The target was odorant binding protein 13 from Harmonia axyridis.

Target sequence: MRYSLLFFLVMSSLSFCMADPKADWQKKRQKVQDTCQKNSKVDPKIVEDIKTNGQFHDPDKKVKDFFYCLEVYHEFIDLQGNLQLETVKKHLKAVGVSDEKINEVTKRCAIKDKVKDTSLMAVAYFQCYARHLPRDVLVI

Starting nanobody binder, numbered sequentially along the chain: QVQLQESGGGLVQPGGSLRLSCAASGDVSSIFSVGWYRQSPGKQRELVATILRNGFTLHVYSVKGRFTISRENAKNAWYLQMNSLKPEDTGVYYCHADLDSGADSWGQGTQVTVSS

In silico complex, binder last:
């Protein structure tokens, strides 16, 4: 009780003062999600299903526009749909993904054959990253 | 710190146009995005449009095709061109800036009234 209680109280105080990059990320992504839902007018039920399952098929225009908005807003892609690899790596490192996992996923999800539909490119990046990373580090 | 000042509001007939301006001063290089919000009588403040530092623009569906957000880097100014105005566009329009630090700043608002 003596040193254990004192140590516990000190650690609790430090935890209250410490930065929390995962919590900061959750707050930022919710704000961006809300903005992009209004921009695309995507059905909120579809957004909730994507948040739960992470995978979906045959996205319509509203879903594609939604993912384009999310990824451009976070600067993970540029306006032409090109992946901003250093921005993505920096984000994943900040939210606690190991360097080994970052290197594995970014190589696995490199898309060489770009398509004309830049919003479809955004969906393709999301779906690949979602297969290899936990939901709490993704744009949605 | 960033200070924002809106201008360009007024009274206009339905179908008319207005251009709102937002001038920024202070640490303007830290601005990540600028957005326009509006507050209609008896309602909560709502997003209208946002423009990001990289040039990406976002417009809510109800104003797409009628409103256009833009920026002029040389003047540290942002604009909302509002065309085909409707009575439901009536409200106080606020300029809002998000900063790299995570802080934000609001202007004082400018009144837009659309009535016949």
């Amino acid at each position: 009780m003596r040193y254990s209680l004192l140590f516990f109280l000190v650690m609790s105080s430090l935890s209250f003062c410490m930065a929390d990059p995962k919590a900061d990320w959750q707050k930022k992504r919710q704000k961006v999600q809300d903005t992009c839902q209004k921009n695309s007018k995507v059905d909120p039920k579809i957004v909730e299903d994507i948040k739960t399952n992470g995978q979906f098929h045959d996205p319509d225009k509203k879903v594609k526009d939604f993912f384009y908005c999310l990824e451009v807003y976070h600067e993970f892609i540029d306006l032409q749909g090109n992946l901003q690899l250093e921005t993505v790596k920096k984000h994943l490192k900040a939210v606690g993904v190991s360097d080994e996992k970052i290197n594995e996923v970014t190589k696995r999800c490199a898309i060489k054959d770009k398509v004309k539909d830049t919003s479809l490119m955004a969906v393709a990046y999301f779906q690949c990253y979602a297969r290899h990373l936990p939901r709490d580090v993704l744009v949605i | 710190q960033v200070q924002l000042q809106e201008s360009g509001g007024g009274l206009v007939q339905p179908g008319g146009s207005l251009r709102l301006s937002c001038a920024a001063s202070g640490d303007v290089s830290s601005i990540f995005s600028v957005g326009w919000y509006r507050q209609s009588p008896g309602k909560q403040r709502e997003l209208v449009a946002t423009i990001l530092r990289n040039g990406f623009t976002l417009h809510v569906y109800s104003v797409k095709g009628r409103f256009t957000i833009s920026r002029e880097n040389a003047k540290n100014a942002w604009y909302l061109q509002m065309n085909s105005l409707k009575p439901e566009d009536t409200g106080v329009y606020y300029c809002h800036a998000d900063l790299d630090s995570g802080a934000d700043s609001w202007g004082q608002g400018t009144q837009v009234t659309v009535s016949s």

All structures and outcomes described here were computed rather than measured.

## Round 1

Two substitutions were made in the binder: leucine 52 to isoleucine in CDR2 and aspartate 98 to proline in CDR3. The starting design had no reliable pose, so neither residue had assignable contacts. The predicted outcome for binding was a decline. The variant could not be placed reliably either, which left the result unexplained, and the starting design was retained.

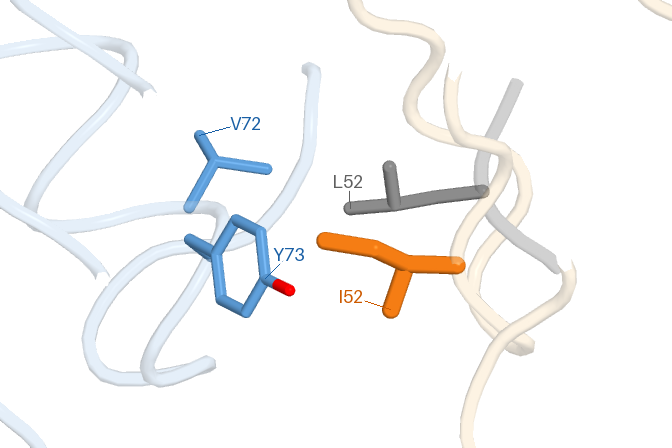
Leucine 52 to isoleucine, with the old side chain in gray, the new one in orange and target Val72 and Tyr73 in blue. Dashes in these pictures mark polar contacts in a single prediction; a bond that most other predictions lack is treated as absent in the text.

## Round 2

The still unplaced starting design received phenylalanine 32 to tyrosine in CDR1 and leucine 58 to histidine in CDR2. The complex was predicted to be more stable, and both substitutions were kept. A defined pose emerged, in which binder Tyr32 lay against target Lys28 and Val32, while His58 made no persistent contact. This suggested a role for the tyrosine, although the round did not separate the two changes.

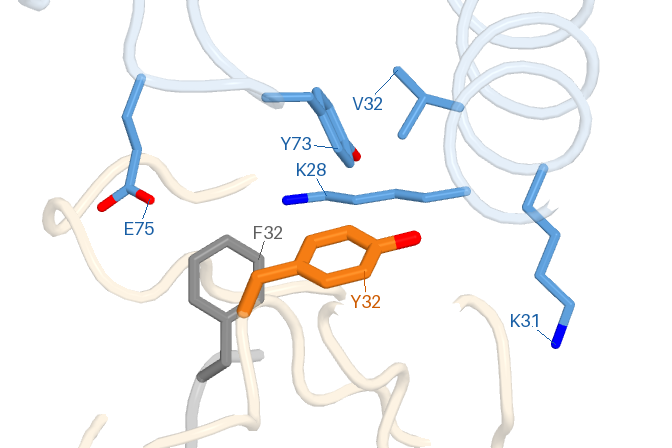
Phenylalanine 32 to tyrosine, with target Lys28, Lys31, Val32, Tyr73 and Glu75.

## Round 3

Changing binder histidine 58 to aspartate, at a position without lasting target contact, left the modelled hold far tighter than in the best design so far. The substitution was carried forward. Asp58 likewise had no steady partner, and binder Phe56 lost its packing against target Val72, so the contacts did not explain the gain. Added negative charge may have suited this lysine-rich face of the target at longer range.

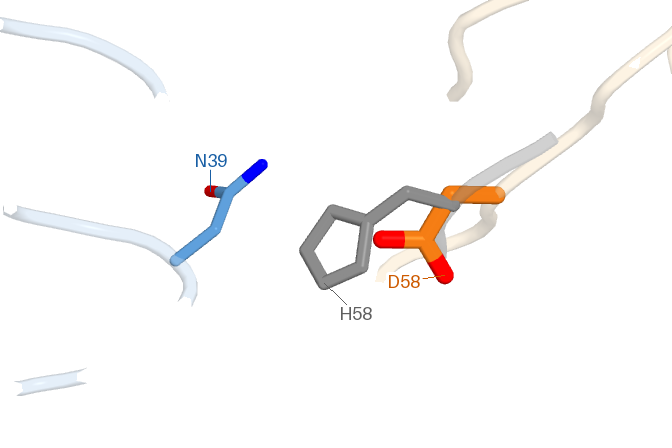
Histidine 58 to aspartate, with target Asn39.

## Round 4

The same noncontacting binder position was changed again, aspartate 58 to valine. The outcome was a large decline in predicted binding, and aspartate stayed. In a shifted pose, Val58 rested on target Thr35 and Asn39, and binder Phe56 on target Tyr68, Cys69 and Val72. However, binder Tyr32 left target Val32, and binder Asp100 lost its salt bridge to target Lys28. The new packing apparently did not repay these losses, even though binder Arg53 moved away from the like charge of Lys28.

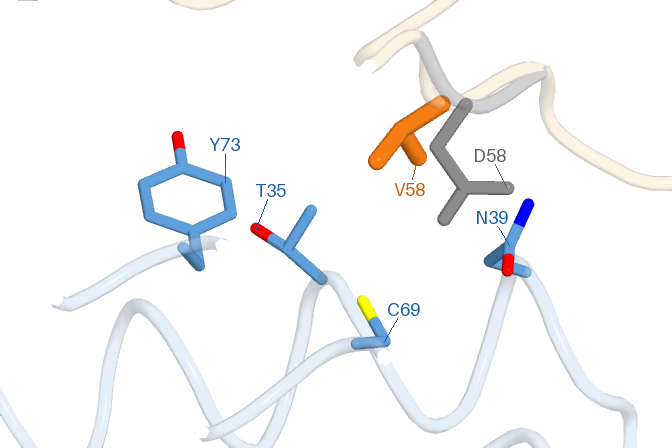
Aspartate 58 to valine, with the old binder laid onto the new pose beside target Thr35, Asn39, Cys69 and Tyr73.

## Round 5

CDR3 acquired serine 101 to threonine and aspartate 104 to asparagine. Ser101 had grazed target Asp24 and Lys27, and Asp104 had formed a salt bridge with target Lys31. The complex was predicted to be much less stable, and the pair was discarded. No reliable pose remained. Neutralizing a partner of Lys31 was a plausible cause, but the threonine could also have contributed.

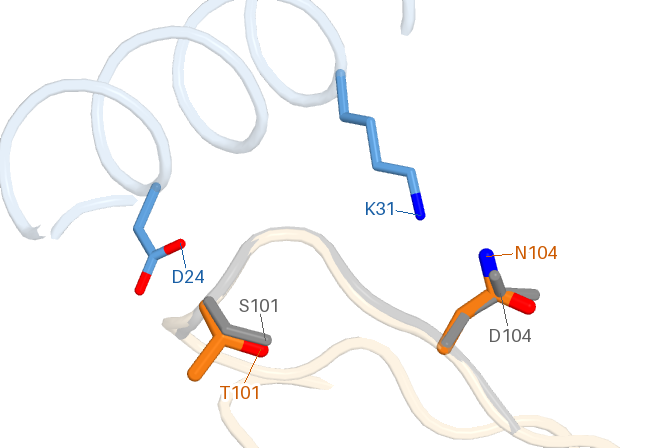
Serine 101 to threonine and aspartate 104 to asparagine, laid onto the earlier pose beside target Asp24 and Lys31.

## Round 6

Binder Tyr32 had packed against target Lys28 and Val32. Changing tyrosine 32 to phenylalanine left the computed hold far looser, so tyrosine was retained. The variant could not be placed with confidence. Since only a hydroxyl group had been removed, this round isolated its importance. A polar ring tip may suit the charged surroundings, although no specific hydrogen bond accounted for the effect.

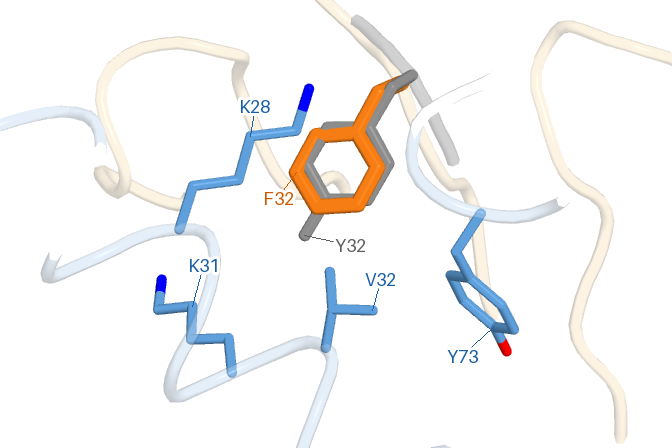
Tyrosine 32 to phenylalanine, with target Lys28, Lys31, Val32 and Tyr73.

## Round 7

The binder received arginine 53 to lysine in CDR2 and aspartate 100 to leucine in CDR3. Arg53 had packed against and ion-paired with target Glu75 while lying near the like charge of target Lys28, itself the salt-bridge partner of Asp100. Predicted binding declined sharply, and neither change was kept. The pose became uncertain. Leucine could not pair with Lys28, and lysine may have engaged Glu75 less well than arginine's broad guanidinium group.

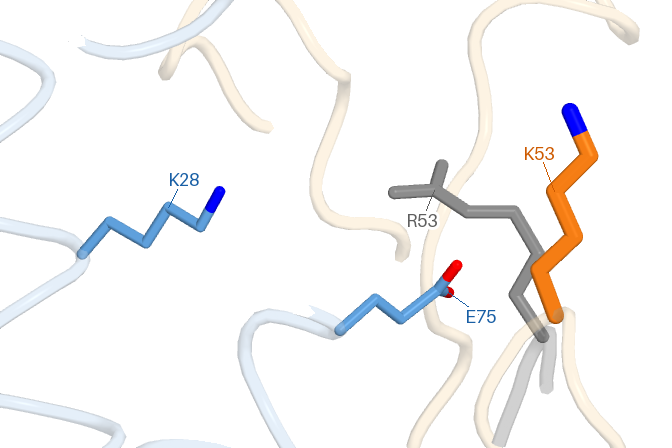
Arginine 53 to lysine, with target Lys28 and Glu75.

## Round 8

The same binder residues, partners of target Glu75 and Lys28, were changed differently: arginine 53 to tyrosine and aspartate 100 to proline. The modelled complex was far less stable, and the variant was dropped. It had no dependable pose. Removing both salt bridges probably mattered, and proline may also have distorted CDR3.

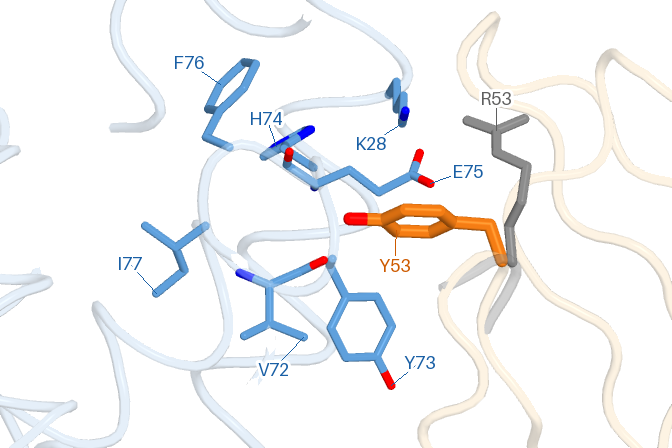
Arginine 53 to tyrosine, laid onto the earlier pose beside target Lys28 and Val72 through Ile77.

## Round 9

Binder Tyr32 had rested on target Lys28 and Val32, and Ala103 in CDR3 had only brushed target Lys31. Changing tyrosine 32 to glutamate and alanine 103 to aspartate left the predicted hold much looser, and both were rejected. No trustworthy pose was found. Extra acids near the lysines were therefore not sufficient, perhaps because glutamate could not replace the packing of an aromatic ring.

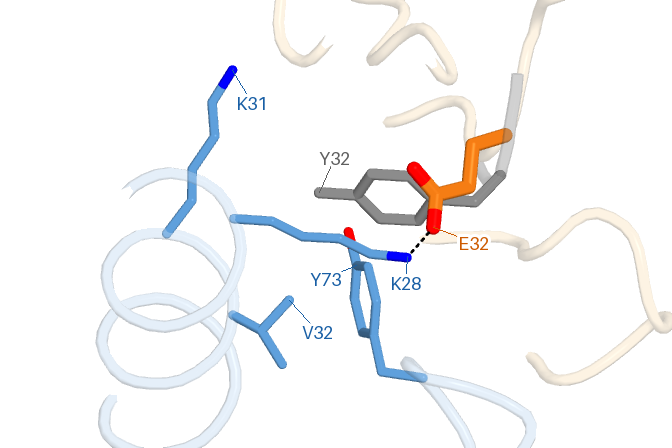
Tyrosine 32 to glutamate, with target Lys28, Lys31, Val32 and Tyr73.

## Round 10

The next substitutions were valine 28 to isoleucine in CDR1 and phenylalanine 56 to leucine in CDR2. Binder Val28 had made no steady contact, while Phe56 had packed against target Leu79. The predicted outcome for binding was an improvement, and both were carried forward. Ile28 also lacked a steady partner, and Leu56 preserved the contact with Leu79. The smaller aliphatic side chain may have fitted there more easily, but neither substitution was tested alone.

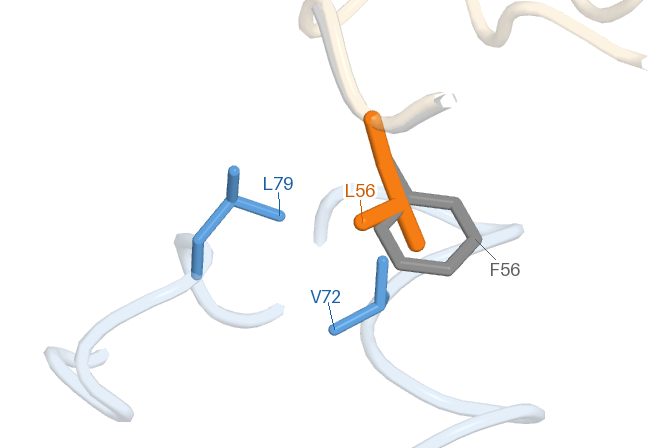
Phenylalanine 56 to leucine, with target Val72 and Leu79.

## Round 11

The binder acquired aspartate 58 to valine and alanine 103 to proline. Asp58 had no lasting contact, and Ala103 had lightly touched target Lys31. The complex was predicted to be less stable, so the best design so far stood.

The pose shifted, with Val58 against target Thr35, Asn39 and Tyr73 and no steady contact from Pro103. Binder Leu47 reached Thr35, and Arg53 moved away from target Lys28. Binder Tyr32 exchanged target Lys28 and Val32 for packing against Glu75 and a hydrogen bond to the Tyr73 backbone. As in round 4, valine seemed to draw the binder into a less favorable arrangement despite adding contacts.

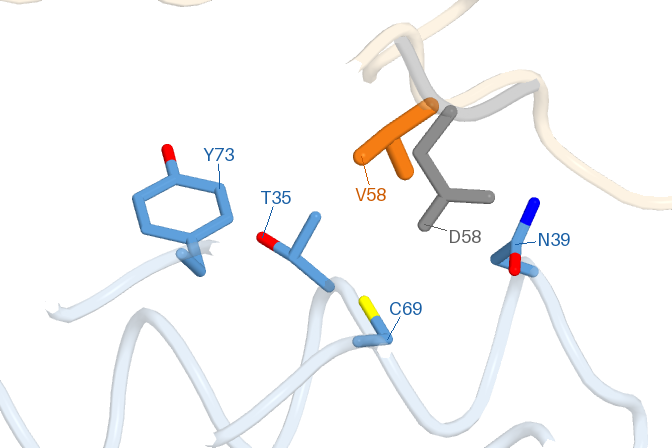
Aspartate 58 to valine, with the old binder superposed on the new pose near target Thr35, Asn39, Cys69 and Tyr73.

## Round 12

Binder Asp98 had formed a salt bridge with target Lys31, which Ala103 just reached. Changing aspartate 98 to glutamate and alanine 103 to proline left the modelled hold far looser, and neither was adopted. The variant had no reliable pose. Because charge was conserved, the longer acid or the constraint of proline on the loop was the likelier cause.

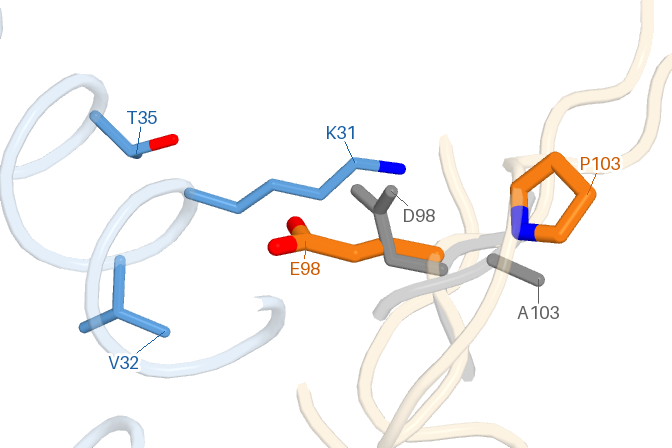
Aspartate 98 to glutamate and alanine 103 to proline, laid onto the earlier pose beside target Lys31, Val32 and Thr35.

## Round 13

Serine 33 to alanine in CDR1 was combined with aspartate 98 to glutamate. Ser33 had made marginal contact with target Tyr73, and Asp98 had paired with target Lys31. The outcome was a steep decline in predicted binding, and the pair was set aside. The pose was again undefined. Glutamate was common to this round and the previous one, suggesting that side-chain length mattered at position 98, although it was never tested alone.

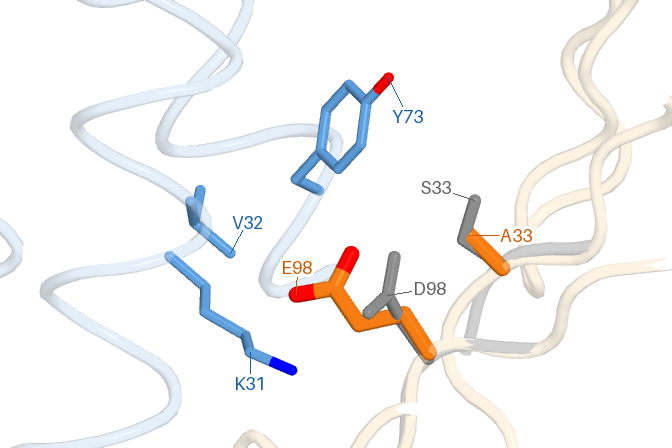
Serine 33 to alanine and aspartate 98 to glutamate, laid onto the earlier pose beside target Lys31, Val32 and Tyr73.

## Round 14

The binder acquired leucine 56 to threonine and aspartate 104 to serine. Leu56 had lain against target Leu79, and Asp104 had ion-paired with target Lys31. The computed complex was much less stable, and neither change was retained. Thr56 still met Leu79, but Ser104 only grazed Lys31, and binder Asn54 lost its hydrogen bond to the backbone of target Val72. As in round 5, losing the charge at position 104 was a likely factor, and the smaller, more polar threonine may have added to it.

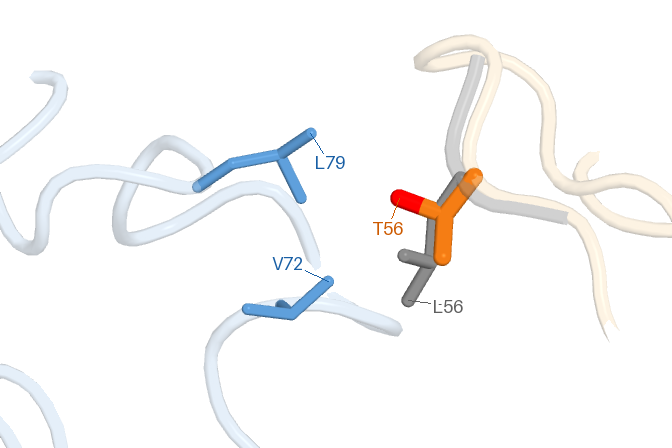
Leucine 56 to threonine, with target Val72 and Leu79.

## Round 15

In CDR3, Ser101 had skimmed target Asp24 and Lys27, and the Gly102 backbone had hydrogen-bonded to target Lys31. Changing serine 101 to lysine and glycine 102 to tryptophan left the predicted hold far looser, and both were discarded. No pose could be assigned with confidence. Tryptophan may have crowded the loop or prevented a conformation open to glycine, while lysine brought positive charge toward the target's own lysines.

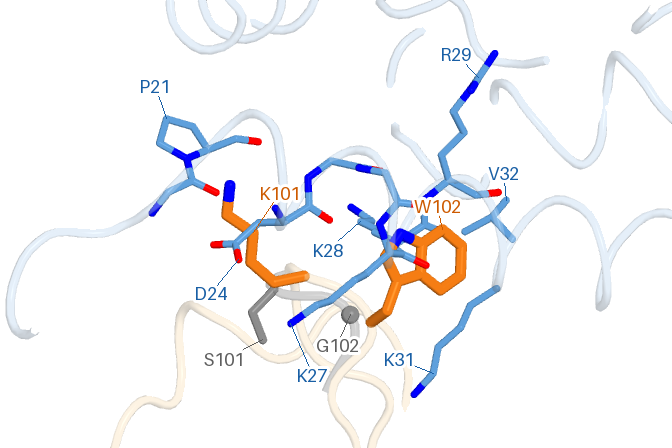
Serine 101 to lysine and glycine 102 to tryptophan, laid onto the earlier pose beside target residues including Asp24, Lys27, Lys28 and Lys31.

## Final design

The best design overall came from round 10. It had a confidently modelled interface and far better predicted binding than the start. Its net substitutions were valine 28 to isoleucine, phenylalanine 32 to tyrosine, phenylalanine 56 to leucine and leucine 58 to aspartate.

Final sequence: QVQLQESGGGLVQPGGSLRLSCAASGDISSIYSVGWYRQSPGKQRELVATILRNGLTDHVYSVKGRFTISRENAKNAWYLQMNSLKPEDTGVYYCHADLDSGADSWGQGTQVTVSS

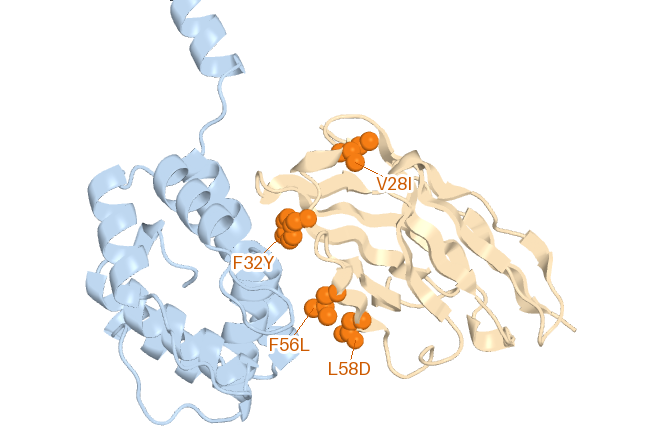
The final complex, with the target in pale blue, the binder in pale orange and side chains that differ from the start as orange spheres.

The predictions favored an acidic CDR3 facing the target's helical lysines. Binder Asp98 and Asp104 formed salt bridges with target Lys31, which the Gly102 backbone also hydrogen-bonded, and Asp100 paired with target Lys28. In CDR1, they favored tyrosine at position 32, packed against target Lys28, Val32 and Tyr73. CDR2 supplied the hydrophobic Leu52 and Leu56 against target Tyr73 and Leu79, respectively, the positive Arg53 opposite target Glu75, and a hydrogen bond from Asn54 to the backbone of target Val72. Aspartate was strongly preferred at position 58 despite lacking a steady contact.

Single substitutions argued against phenylalanine at binder position 32 and valine at 58. Less directly, paired substitutions suggested that the predictions also disfavored neutralizing or lengthening the CDR3 aspartates, replacing Arg53, and introducing proline, bulk or positive charge into CDR3.